Nanobody recognition of ribosomal protein S17

An isoleucine near the end of a strand in ribosomal protein S17, from Sordariomycetes, set a branched, nonpolar side chain between a nearby glutamate and a proline-rich loop. A nanobody was edited against this target in rounds, each starting from the current lead, the best design so far. All structures, and every shift in binding, came from computation and were never checked by experiment.

Target sequence: MSSPVAKAARRVTTELRGVVVSAGLMEKTVKVRVGGQKWNKTVNKWFADPKHYLVHDPNSSLRTGDIVSIAPGWPTSQHKRHVIKEIIAPYGVPASERPPVPTLEERIADYEAKKAAKDERRADRRQEEENKRREEKRLVNEKKEAKRQAWEEAQQKHKLDTSTSDVD

Starting nanobody: EVQLVESGGGLVQAGGSLRLSCAASGSTGSPLVRRWYRQAPGKQRELVASINHQGIIEYVDSVKGRFTISRDNAENTLYLQMNSLKPEDTAVYYCWDLYEYGNFSDYWGQGTQVTVSS

The first round made the binder edits R35F in CDR1 and L98F in CDR3, two of its three recognition loops. The starting design could not be placed reliably on the target, so its residues had no assignable partners. The variant ranked worse. It too lacked a dependable pose, leaving the result unexplained.

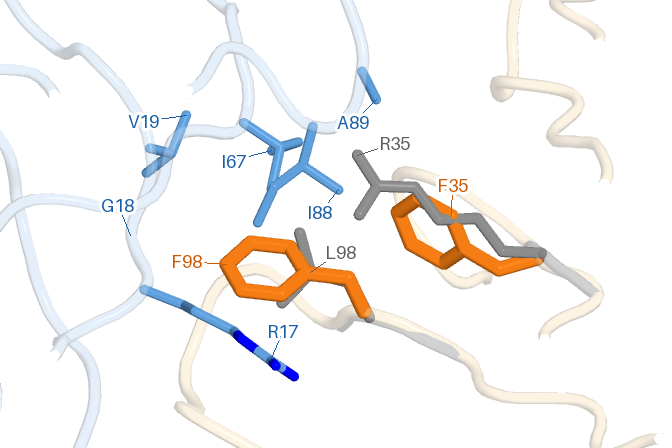
L98F and R35F are overlaid near target R17, I67 and I88, with old side chains gray, new ones orange and target residues blue. Only one of the repeated predictions is pictured each time, with dashes for its possible hydrogen bonds; the text counts only contacts that most of the models share.

Round two added a ring to CDR1 with V33Y, while in CDR3 F104M removed one and D106E lengthened an acid. Predicted affinity decreased, with no trustworthy contacts to show why.

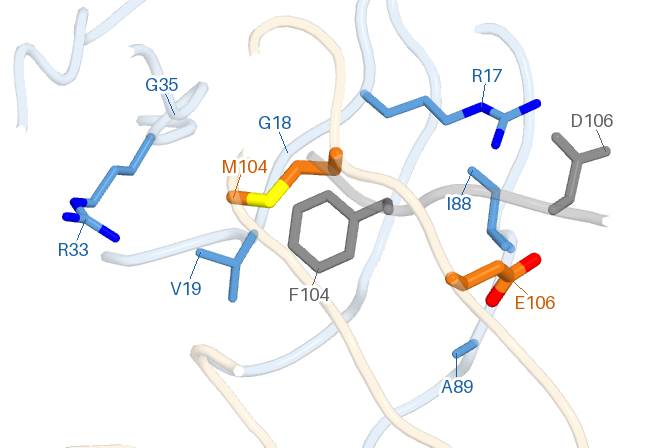
F104M and D106E appear with target R17, G18, V19 and I88.

Round three paired R35V, which removed a positive charge, with N103H in CDR3. The design ranked about the same and remained unplaced, so neither edit was kept.

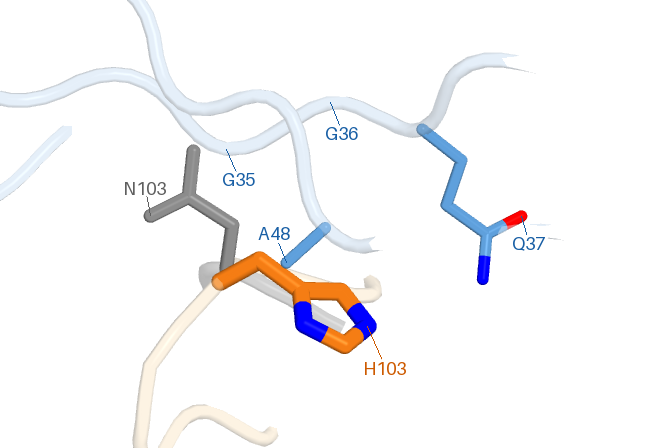
N103H is overlaid near target G35, G36 and Q37.

In round four, E58H replaced an acid in CDR2 and F104L made a CDR3 side chain aliphatic. The result was a predicted loss, again without a settled interface.

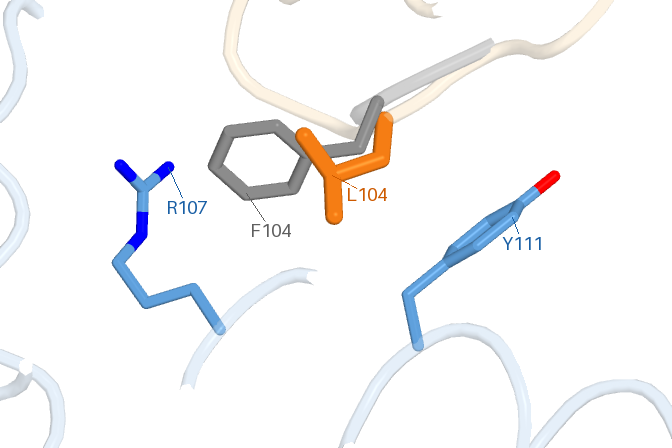
F104L is overlaid near target R107 and Y111.

Round five exchanged charged residues for tyrosines through R35Y and D106Y, and trimmed CDR2 with I56V. This variant was predicted to bind worse, and its position stayed uncertain.

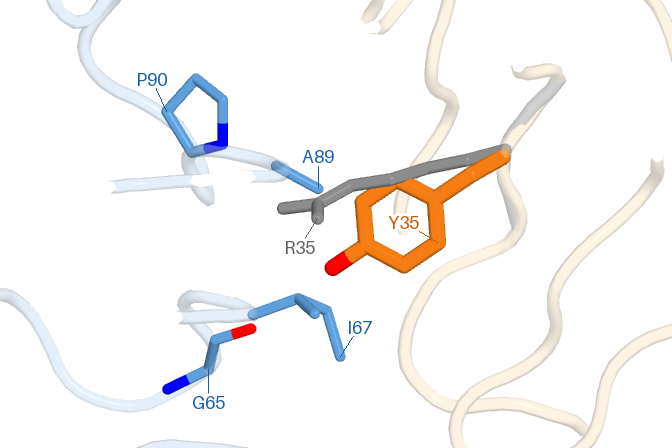
R35Y is overlaid near target I67, A89 and P90.

Round six edited every loop, with R35F, Q54F and N103K. It ranked worse, and no reliable geometry emerged to account for that.

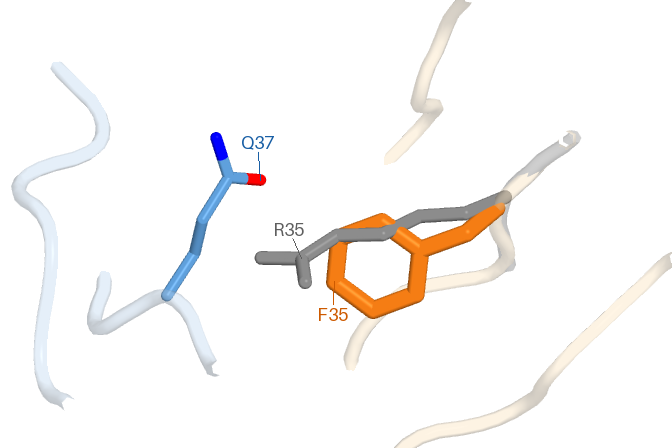
R35F is overlaid beside target Q37.

Round seven reduced hydrophobic bulk through I56A and F104L. Predicted affinity fell, still without a clear pose. Every replacement of binder F104 had accompanied a loss, suggesting that the ring mattered, although it was never edited alone.

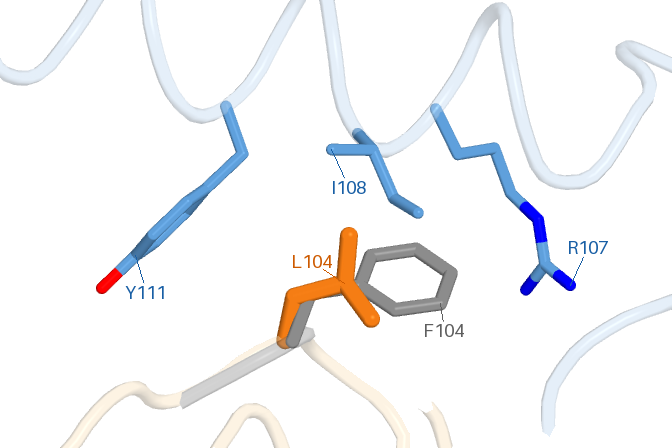
F104L is overlaid near target R107, I108 and Y111.

Round eight replaced an amide in CDR2 with N52T and removed a hydroxyl in CDR3 with Y101F. The design ranked far better and displaced the starting sequence as the current lead. A credible pose now appeared, in which binder T52 grazed target A89 and P90, while F101 made no lasting contact. Compact threonine may have suited this nonpolar junction of strand and loop, or phenylalanine may have influenced the shape of CDR3. Their contributions could not be separated.

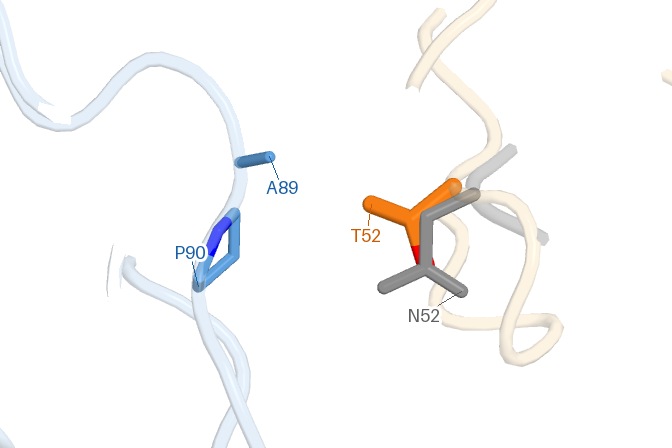
N52T appears beside target A89 and P90.

Round nine applied W96A and L98Y to the new lead. Both old CDR3 residues had lightly touched target R17 and I88, and the leucine also brushed I67. The variant was predicted to bind worse. Binder Y98 settled against target R17 and I88, but A96 held no steady contact. The added packing perhaps failed to repay the loss of tryptophan, which may also have supported the binder's fold.

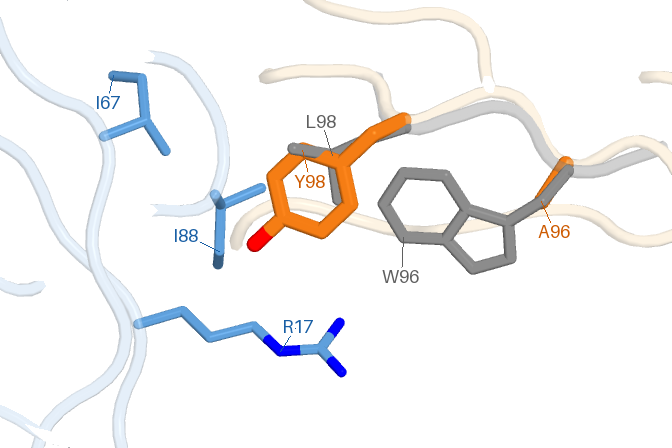
L98Y and W96A appear with target R17, I67 and I88.

Round ten combined R35V with Q54I. Binder R35 had formed a salt bridge with target E86 and a hydrogen bond to the I88 backbone, while binder Q54 had rested on target Y91. A large predicted loss followed, and the pose became unreliable. A valine side chain offers neither charge nor a hydrogen bond donor, a plausible cause, though Q54I may have contributed.

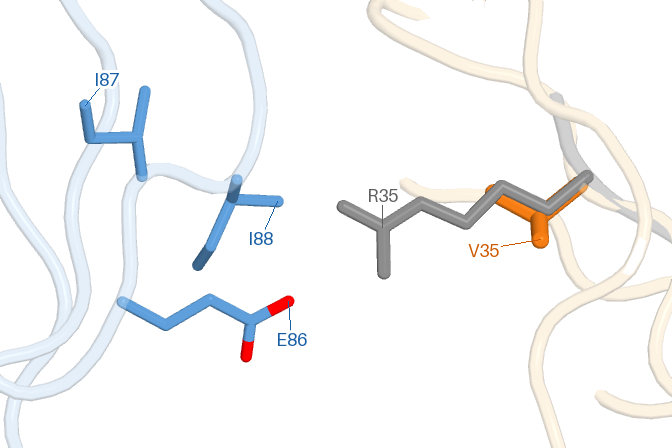
R35V is overlaid near target E86, I87 and I88.

Round eleven made R35Y and S105W, replacing the same arginine and a CDR3 serine that had only skimmed target R17. The design ranked far worse and could no longer be placed. Rigid, neutral tyrosine probably could not reproduce the bonds of arginine, and tryptophan may have crowded the interface.

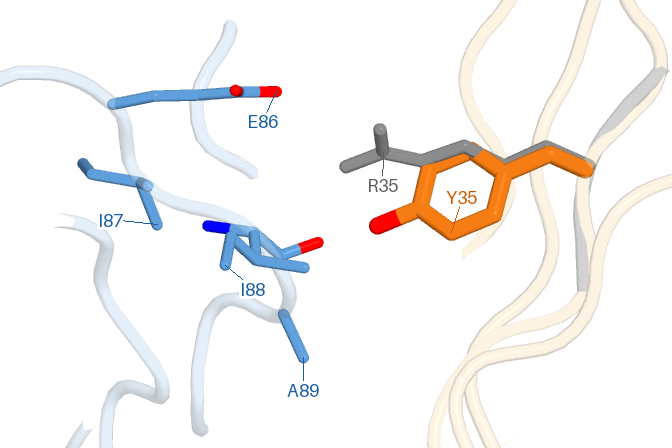
R35Y is overlaid near target E86, I88 and A89.

Round twelve brought E58Y and N103T. Binder E58 had lain against target P94 and A95 and hydrogen bonded to the backbone of A95 and S96. Binder N103 had contacted target G35 and bonded to its backbone. Predicted affinity decreased sharply, and no dependable pose remained. A carboxylate is well suited to accepting bonds from backbone amides, so exchanging it for a bulky ring may have released the target loop, though the other edit could share the blame.

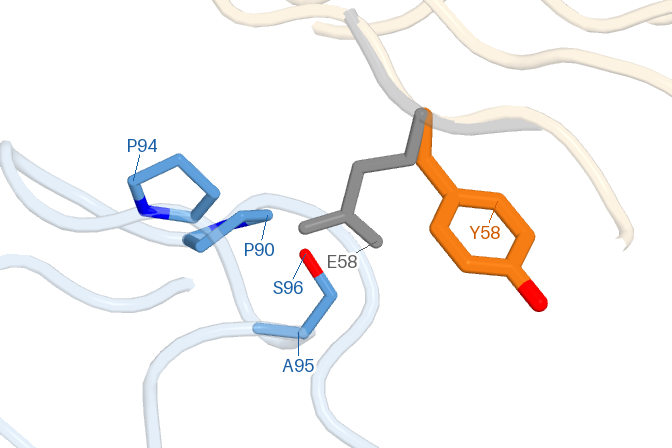
E58Y is overlaid near target P94, A95 and S96.

Round thirteen joined L32R in CDR1 with E58D. The leucine had made glancing contact with target I67, and the glutamate had held the target loop from P94 to S96. This design was predicted to bind better and became the current lead. Binder R32 packed against target I67, presumably through its aliphatic stem. Binder D58 kept the loop contacts and added a further hydrogen bond to target S96.

Elsewhere, binder R35 gained packing with target I88, and binder T52 took over from I56 against target P90. Binder N103 left target G35 to bond with the G36 backbone. The shorter acid may have allowed a closer fit, but either edit could have driven the gain.

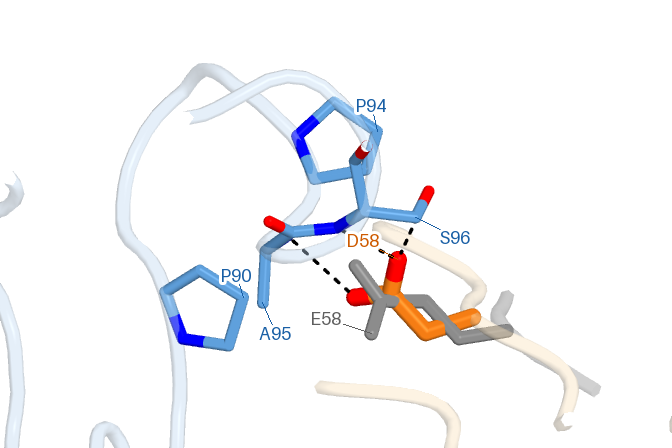
E58D appears with target P90, P94, A95 and S96.

Round fourteen made R35K, L98V and S105Y. In the current lead, binder R35 had engaged target E86 and I88, binder L98 had leaned on target R17, and S105 had no consistent partner. Predicted affinity increased, and all three edits were carried forward. Binder K35 retained the hydrogen bond to the target I88 backbone but gave up the salt bridge and packing. Binder V98 now sat against I88, and Y105 brushed target R17. Binder F104 gained a hydrogen bond from its backbone to R17, while N103 lost its bond to target G36. The salt bridge thus appeared dispensable here, perhaps because the new CDR3 contacts compensated.

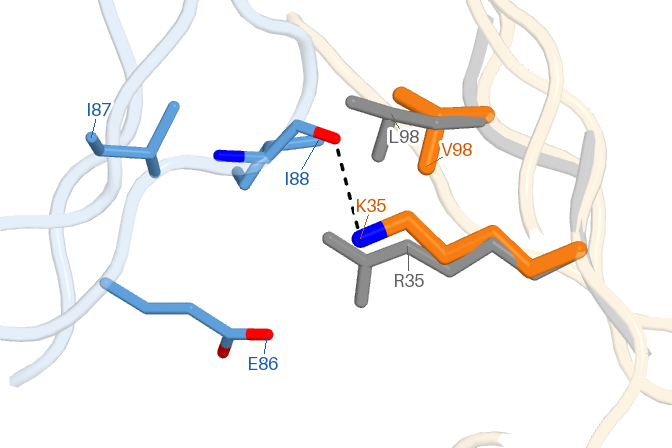
R35K and L98V are overlaid near target E86, I87 and I88.

Round fifteen combined K35H with D106W. The lysine had bonded to the target I88 backbone, and the CDR3 aspartate had formed salt bridges with target R11 and R17 while lying against the latter. The variant was predicted to bind far worse, and its placement became uncertain. Tryptophan could not balance those positive charges, and histidine may have been too short to reach the backbone. Either could explain the loss.

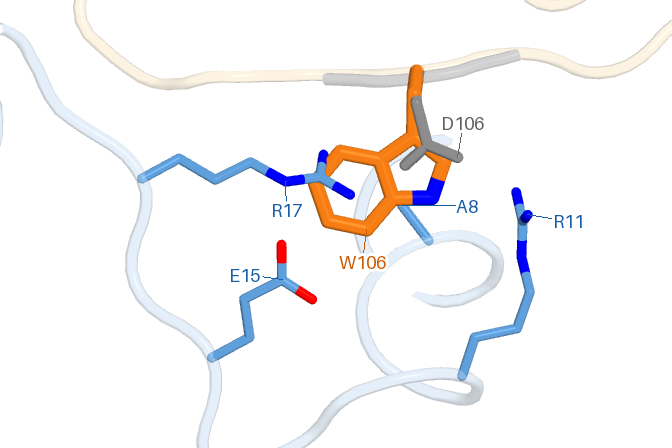
D106W is overlaid near target R11, E15 and R17.

The best design was that of round fourteen, carrying L32R, R35K, N52T, E58D, L98V, Y101F and S105Y. It ranked far better than the start, and its interface was modelled with moderate confidence.

Final nanobody: EVQLVESGGGLVQAGGSLRLSCAASGSTGSPRVRKWYRQAPGKQRELVASITHQGIIDYVDSVKGRFTISRDNAENTLYLQMNSLKPEDTAVYYCWDVYEFGNFYDYWGQGTQVTVSS

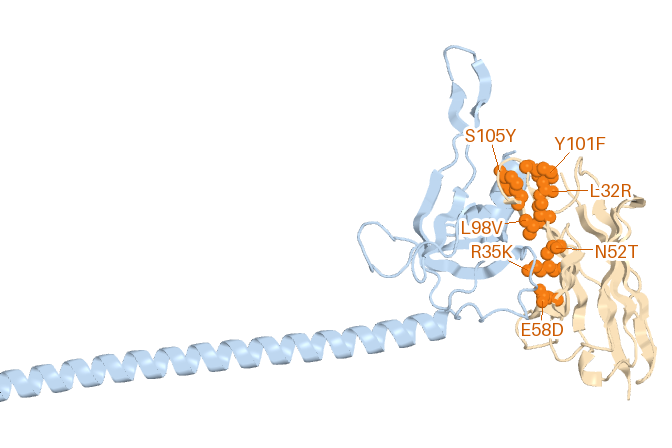
The final complex shows the target in pale blue, the binder in pale orange and side chains that differ from the start as orange spheres.

The predictions favored nonpolar cover for the target's strands. Binder V33, W96 and V98 gathered around target I88, binder F104 spread across target R17, G18, V19 and I67, and binder R32 also met I67. In CDR2, compact T52 fitted against target A89 and P90, while Q54 and I56 followed the target loop at Y91, G92 and P94.

Around that packing, the predictions favored a long, flexible, positive donor at binder position 35 for the target I88 backbone, an acid at 58 for target A95 and S96, and aspartate at 106 for target R11 and R17. They argued against aromatic residues at those three positions and against removing the rings of binder W96 or F104. Because edits always came in groups, each preference remained an inference.